Side-chain substitutions in a minibinder against a DUF930 domain-containing protein

Target, a DUF930 domain-containing protein: MRRNLPALVLGLAALLPLAGTPGARELTPAEKRVLPYTGELPLCGDPAVLARVANQFAEKEAQFWNSDLTIVEYERIHPLAYKPWGLDMIPRRYCTATATLSNSRRHRVDYSVREDMDFLGNGWGVEFCVQGLDRNWAFAPACRMARP

Starting binder, 77 residues: SEEEELEELRKDFEKVLEEVEEIDKKKPSLFLEEFEKKMIKFLKKHGIDVKEGDEEKVFEILMEILDLLYDFENKNQ

Predicted complex (target, then binder):
Amino acid sequence: MRRNLPALVLGLAALLPLAGTPGARELTPAEKRVLPYTGELPLCGDPAVLARVANQFAEKEAQFWNSDLTIVEYERIHPLAYKPWGLDMIPRRYCTATATLSNSRRHRVDYSVREDMDFLGNGWGVEFCVQGLDRNWAFAPACRMARP
Amino acid sequence: SEEEELEELRKDFEKVLEEVEEIDKKKPSLFLEEFEKKMIKFLKKHGIDVKEGDEEKVFEILMEILDLLYDFENKNQ
Repeated sequence: MRRNLPALVLGLAALLPLAGTPGARELTPAEKRVLPYTGELPLCGDPAVLARVANQFAEKEAQFWNSDLTIVEYERIHPLAYKPWGLDMIPRRYCTATATLSNSRRHRVDYSVREDMDFLGNGWGVEFCVQGLDRNWAFAPACRMARP
Repeated sequence: SEEEELEELRKDFEKVLEEVEEIDKKKPSLFLEEFEKKMIKFLKKHGIDVKEGDEEKVFEILMEILDLLYDFENKNQ
């Protein structure tokens, strides 16, 4: 066998990094100059992300369902995927958590953080779906846009 | 029992998610590779064989497990 696997870091490691091309997951300097996105997104448990999901949930409940439900607590927050180059080329971090609502019931929330080009803002936005509420599938299968 | 099997599945799954969360915090570019490896190992422990490199299949099964565990937990609410 002419080449071996993981041990190939052995005697040649000093020569490879000079090209400035990290693994397939990293953008080259040229790619960063062509693409407007950085891929730098807040983590799933970032308080700003969680607050934005909760605020948008409360707003949608009030506006579309005449409901005063709110999210009061999150637990078991976990990342599901990080896609710096999705189908639409927009970097996304996909997340899941258990949310306690103001009616004391617990629901799984699937949410994602997408890099946002909007100059008003924080450079990112959120999308979310709360499982088990009958309003999440009015047109299409629920939570599809919040899942990887 | 079925309940004991589902609880063991839940514990193992949450452990994998915690392990990859640390990678996501430190080096997100490695997240997909590490997640796939750990998830395939977890799935094999629970009797599900998935080919390495079949990312779409891994995520499909992940979504089914999340739905299964959600339903299991909701029976206790």

The site lay mostly on the target's strands, where Pro79, Leu80, Ala81 and Tyr82 formed a largely nonpolar patch beside His78. Around it stood the positively charged Arg76, Arg93, Arg106, Arg108 and Arg147. The binder met this surface with three helices. All structures and outcomes were computed, so a prediction rather than an assay settled each comparison. Each mutant was made from, and compared with, the best design so far, called the parent.

The first mutant changed Glu14 to Leu in helix 1, and the predicted outcome was a loss of affinity. Glu14 had formed a salt bridge with target Arg76, whereas the mutant could not be placed on the target with confidence. Leucine cannot pair with a charge, which probably explained the loss. Glu14 was retained.

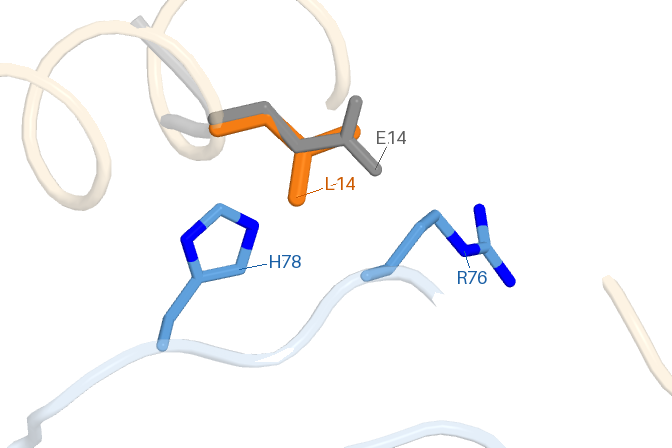
Glu14 to Leu near target Arg76 and His78, with the old side chain gray, the new one orange and target residues blue. These views use one predicted model apiece and draw its polar contacts as dashes; some don't hold up in repeat predictions, and the text doesn't count them.

Carrying Ser29 to Asp in helix 2 and Met63 to Asp in helix 3, the binder was predicted to bind worse than the parent. Ser29 had only grazed target Tyr82, while Met63 had rested against target Arg147. No reliable complex emerged, so the loss could not be traced to either aspartate, and both were dropped.

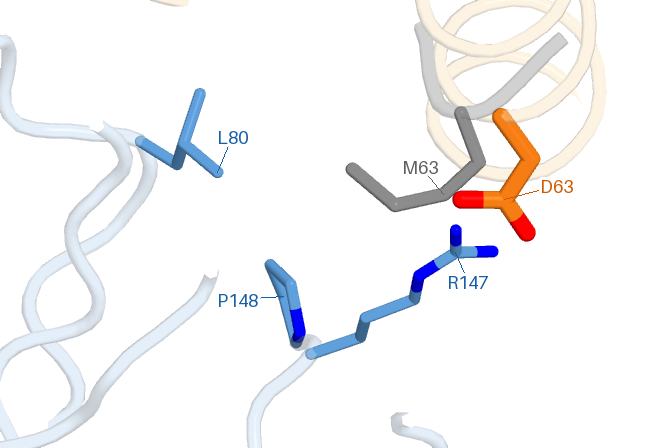
Met63 to Asp beside target Leu80, Arg147 and Pro148.

With Val20 to Leu in helix 1 and Tyr70 to Phe in helix 3, the mutant outperformed the parent in modelled binding. Position 20 made no steady target contact before or after. The ring at 70 stayed against target His107 and Arg108, left Gln131 and gained Thr98 and Arg106, while binder Asp24 added packing against target Arg93. Removing the hydroxyl may have let the ring settle better, although neither substitution was tested alone. Both were carried forward.

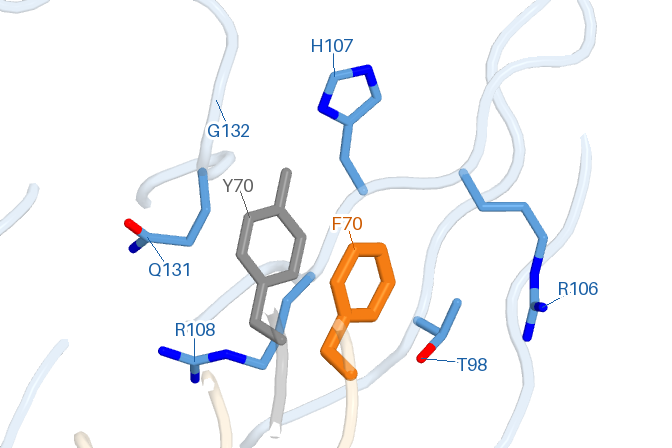
Tyr70 to Phe among target Thr98, Arg106, His107, Arg108 and Gln131.

After a change of Leu66 to Asp in helix 3, the complex was expected to form less readily. Leucine had lain against target Leu80, Thr96 and Arg108. Aspartate instead made salt bridges with target Arg76 and Arg108 and a hydrogen bond to His78, but the binder shifted, and its Glu21 and Asp24 lost contact with target Pro79. The new polar bonds apparently did not repay the lost nonpolar packing, and Leu66 stayed.

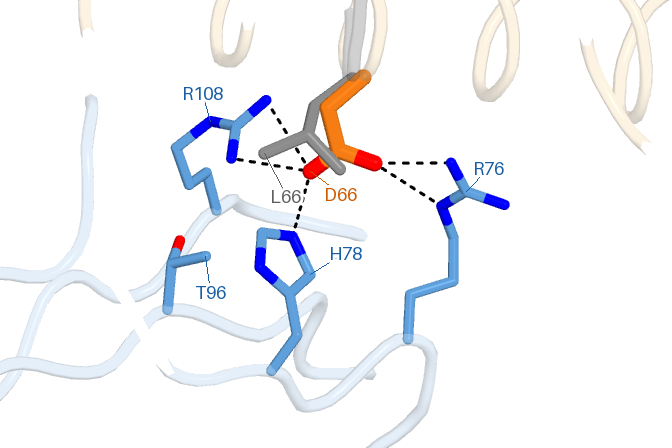
Leu66 to Asp with target Arg76, His78, Thr96 and Arg108.

Computed binding strength for Asp67 to Gln, also in helix 3, was far lower than for the parent. Asp67 had formed a salt bridge with target Arg108, and the mutant had no dependable bound arrangement. Glutamine can form hydrogen bonds but is longer and neutral, which suggested that a well-placed charge mattered here. The parent was kept.

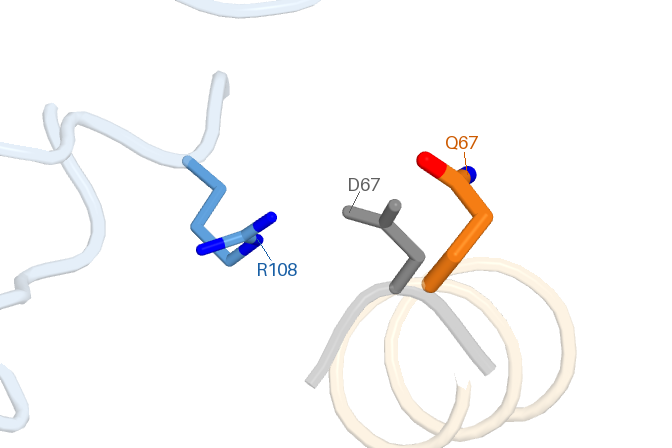
Asp67 to Gln beside target Arg108.

In predicted binding, the Leu66 to Gln mutant was severely impaired. Where leucine had fitted against target Leu80, Thr96 and Arg108, no trustworthy contacts could be assigned to glutamine. The two side chains are similar in size, so the likely cost was burying a polar amide where hydrocarbon had been. Leucine again remained.

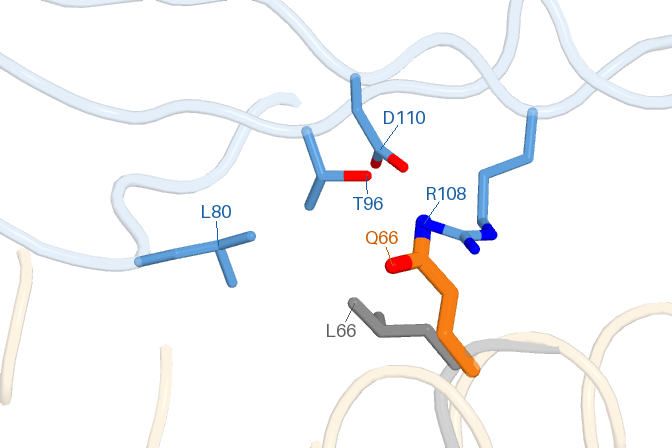
Leu66 to Gln among target Leu80, Thr96, Arg108 and Asp110.

For Pro28 to Trp in helix 2, the prediction was a large loss of affinity. Proline had sat against target Tyr82, and with tryptophan the binder's placement became uncertain. The bulky indole may not have fitted, or proline may have helped to shape this part of the helix. The substitution was discarded.

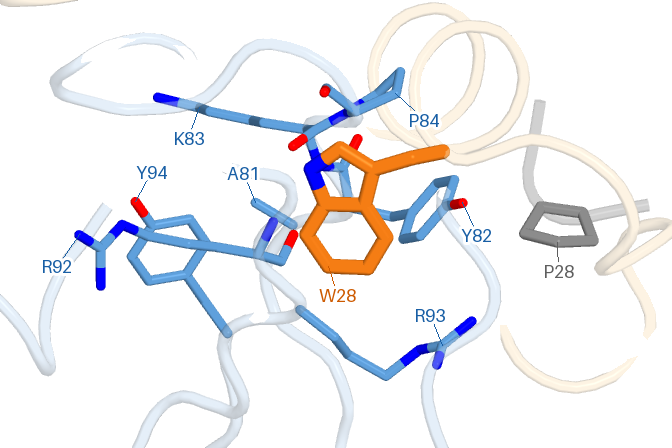
Pro28 to Trp near target Ala81, Tyr82, Lys83 and Arg93.

Carrying Glu21 to Asp in helix 1, the binder was predicted to bind better than the parent. Glutamate had leaned on target Pro79, whereas aspartate lay against target His78 and formed a hydrogen bond with it. Shortening the side chain by one methylene preserved the charge and seemed to position the carboxylate for the histidine. Although binder Pro28 lost contact with target Tyr82, this mutant became the parent.

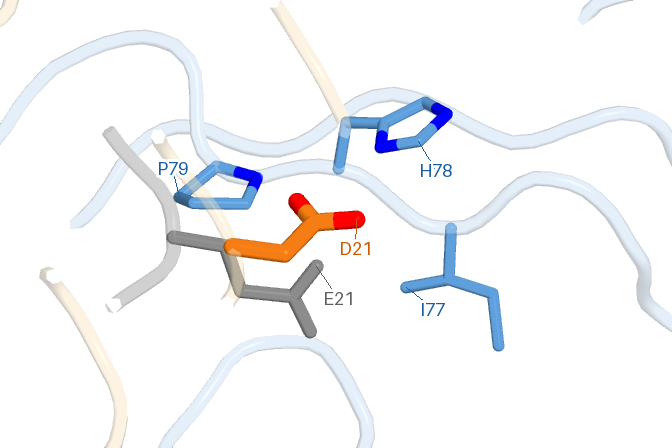
Glu21 to Asp beside target Ile77, His78 and Pro79.

The mutant combining Phe31 to Leu in helix 2 with Leu66 to Asp underperformed the parent in modelled binding. Leu31 preserved the contacts with target Pro79, Leu80 and Ala81, while Asp66 again gave up Leu80 and Thr96 for salt bridges with Arg76 and Arg108. The binder shifted, and its Asp21 lost the hydrogen bond to target His78. Asp66 was the likelier cause, given its earlier effect alone. Neither substitution was kept.

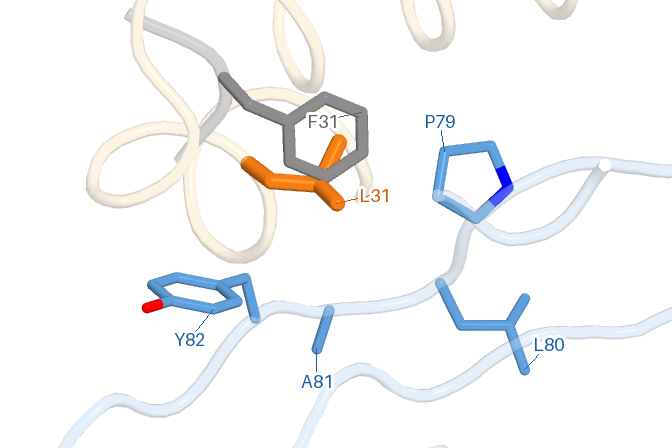
Phe31 to Leu with target Pro79, Leu80, Ala81 and Tyr82.

With Asp24 to Arg in helix 1 and Leu62 to Val in helix 3, the complex was expected to form far less readily. Asp24 had touched target Pro79 and paired with Arg93, and Leu62 had contacted target Leu80. The mutant gave no convincing complex. An arginine facing target Arg93 would plausibly be repelled, but this pair could not separate the two effects. The parent stood.

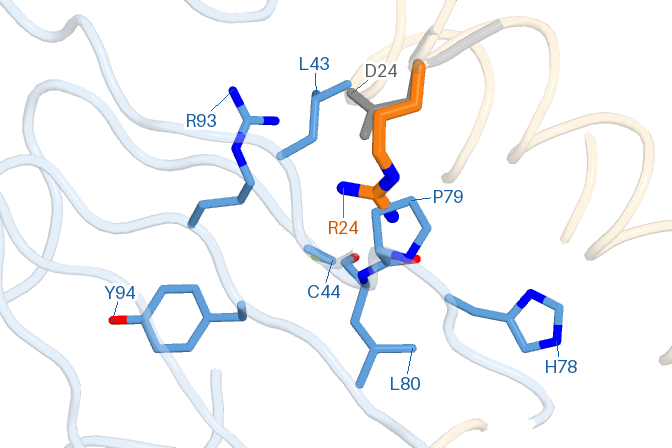
Asp24 to Arg near target Leu43, Pro79 and Arg93.

Asp67 to Gln was tried again, now alongside Asp21, and computed binding strength was far below the parent's. The salt bridge to target Arg108 was removed, and once more the binder could not be reliably positioned. The added hydrogen bond in helix 1 evidently did not make this charge pair dispensable, and Asp67 stayed.

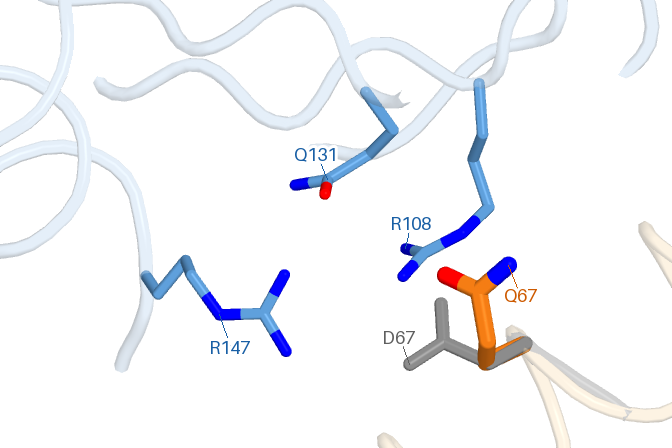
Asp67 to Gln with target Arg108, Gln131 and Arg147.

In predicted binding, the Asp24 to Phe mutant was greatly impaired. Aspartate had combined contact with target Pro79 and a salt bridge to Arg93, while the mutant's binding mode was unresolved. An aromatic ring can stack on proline, but here the missing charge or the added bulk probably outweighed any such benefit. Asp24 was retained.

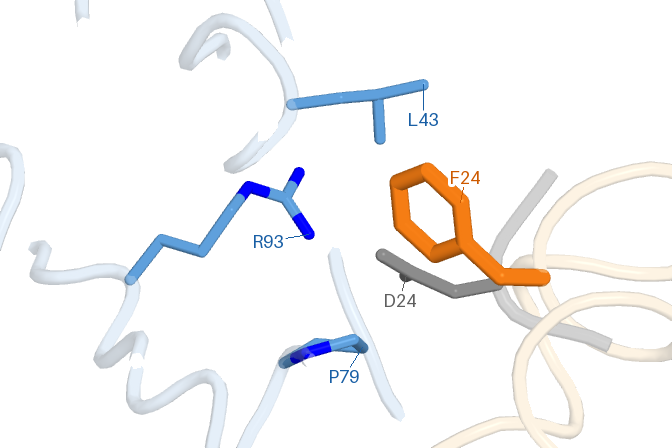
Asp24 to Phe beside target Leu43, Pro79 and Arg93.

For Asp21 to Leu together with Ser29 to Phe, the predicted outcome was a large loss of affinity. Asp21 had bonded to target His78, and Ser29 had no consistent partner in this parent. Leucine cannot make that side-chain hydrogen bond, and phenylalanine adds considerable bulk, but without a credible complex neither could be singled out. Both were dropped.

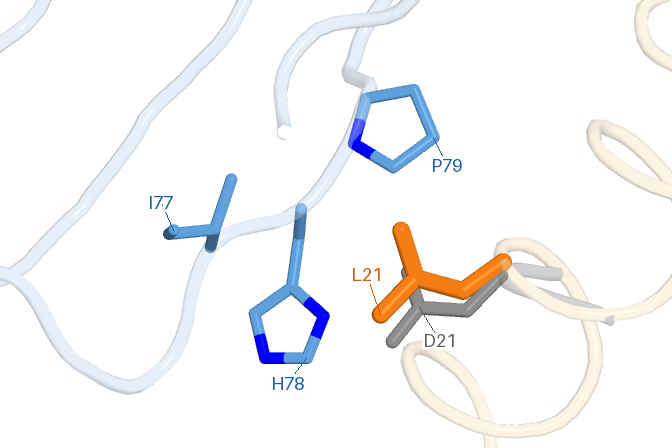
Asp21 to Leu near target Ile77, His78 and Pro79.

Carrying Leu62 to Val alone, the binder was predicted to bind far better than the parent. Leucine had touched target Leu80, whereas valine made no steady target contact, so its own contacts did not explain the gain. Elsewhere, binder Phe59 moved from target Ala81 to Leu80, binder Leu32 reached Ala81, and binder Pro28 regained target Tyr82, although binder Met63 left target Pro148. The smaller side chain may have allowed these other residues to fit the nonpolar patch more closely. This mutant became the parent, and its result pointed to Arg24 as the liability in the earlier pair.

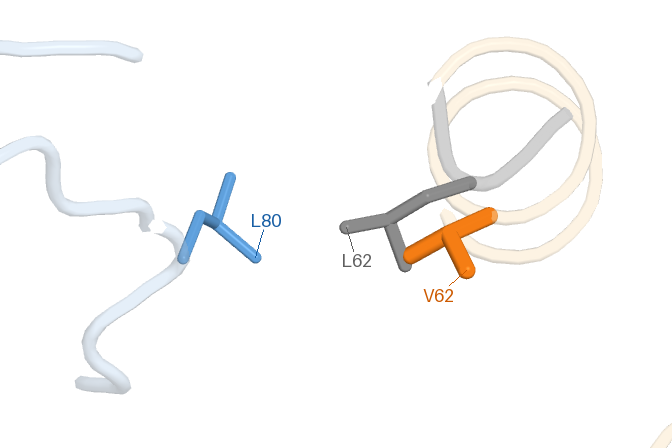
Leu62 to Val beside target Leu80.

Modelled binding of the Phe31 to Met mutant roughly paralleled the parent's. Phenylalanine had spanned target Pro79, Leu80, Ala81 and Tyr82, while methionine reached only Pro79 and Tyr82. Binder Phe59 took over from Leu32 at target Ala81. A flexible nonpolar side chain appeared sufficient, but it offered no clear advantage, and Phe31 remained.

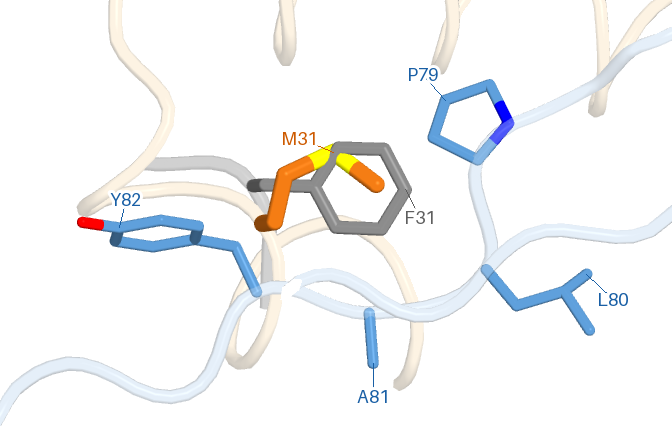
Phe31 to Met among target Pro79, Leu80, Ala81 and Tyr82.

With Phe31 to Leu alone, the complex was expected to form about as readily as the parent's. Leucine kept target Pro79, Ala81 and Tyr82, but both it and binder Leu66 lost touch with target Leu80. Position 31 thus seemed not to require an aromatic ring, which further implicated Asp66 in the earlier combination. The parent was unchanged.

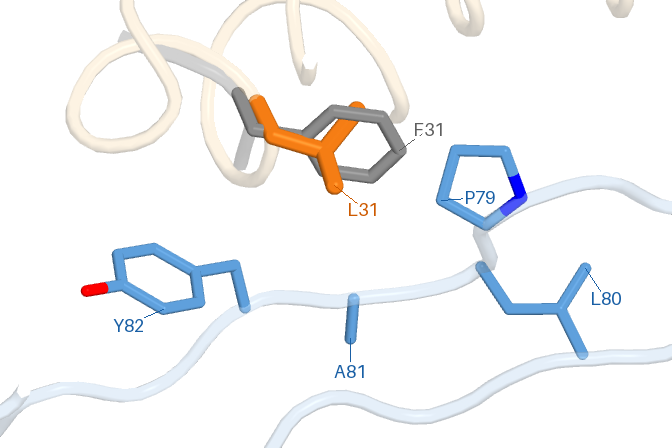
Phe31 to Leu beside target Pro79, Leu80, Ala81 and Tyr82.

For Phe31 to Leu combined with Met63 to Asp, predicted binding was essentially unchanged. Leu31 made the same contacts as it had alone. Met63 had merely brushed the target, whereas Asp63 formed salt bridges with target Arg108 and Arg147. Meanwhile binder Leu66 lost target Leu80 and Thr96, and binder Leu32 lost target Ala81, so lost packing may have offset the new charge pairs. Asp63 was tolerated here, which suggested that the earlier loss involved Asp29 or the different background. Neither substitution was adopted.

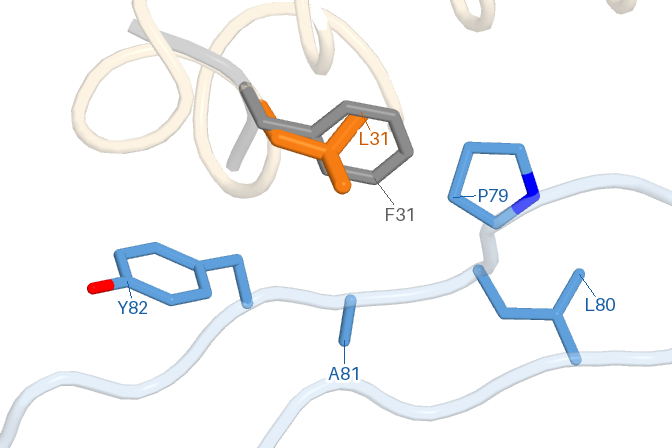
Phe31 to Leu near target Pro79, Leu80, Ala81 and Tyr82.

The best design therefore carried Val20 to Leu, Glu21 to Asp, Leu62 to Val and Tyr70 to Phe. It was predicted to bind far better than the starting binder, and its interface was modelled with confidence.

Final binder: SEEEELEELRKDFEKVLEELDEIDKKKPSLFLEEFEKKMIKFLKKHGIDVKEGDEEKVFEIVMEILDLLFDFENKNQ

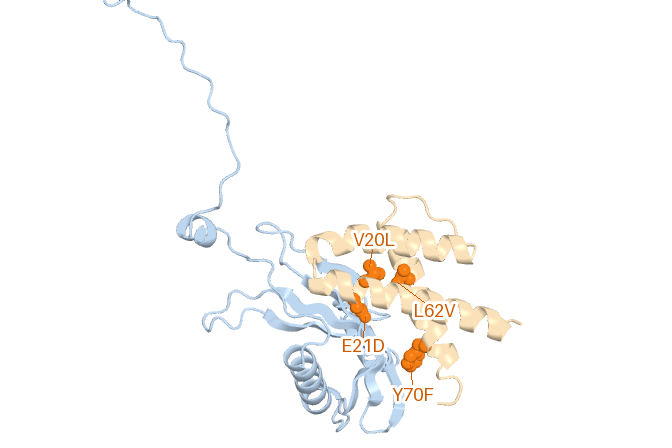
The whole final complex, with the target pale blue, the binder pale orange and the side chains that differ from the start as orange spheres.

Overall, the predictions favored a nonpolar center on the binder. Pro28, Phe31, Leu32, Phe35, Phe59 and Leu66 covered the target from Pro79 to Tyr82, and binder Phe70 lay against target Thr98 and Arg106 to Arg108. Binder position 31 accepted phenylalanine, methionine or leucine, position 66 preferred leucine to either polar replacement, and position 62 did much better with valine than with leucine.

Around that center, the predictions favored acidic binder residues with specific partners: Glu14 with target Arg76, Asp24 with target Arg93, Asp67 with target Arg108, and the short Asp21 with target His78. They disfavored removing those carboxylates, putting tryptophan at 28 or making 66 polar. Although the site was rich in arginine, additional salt bridges brought no predicted gain when they came at the expense of nonpolar packing.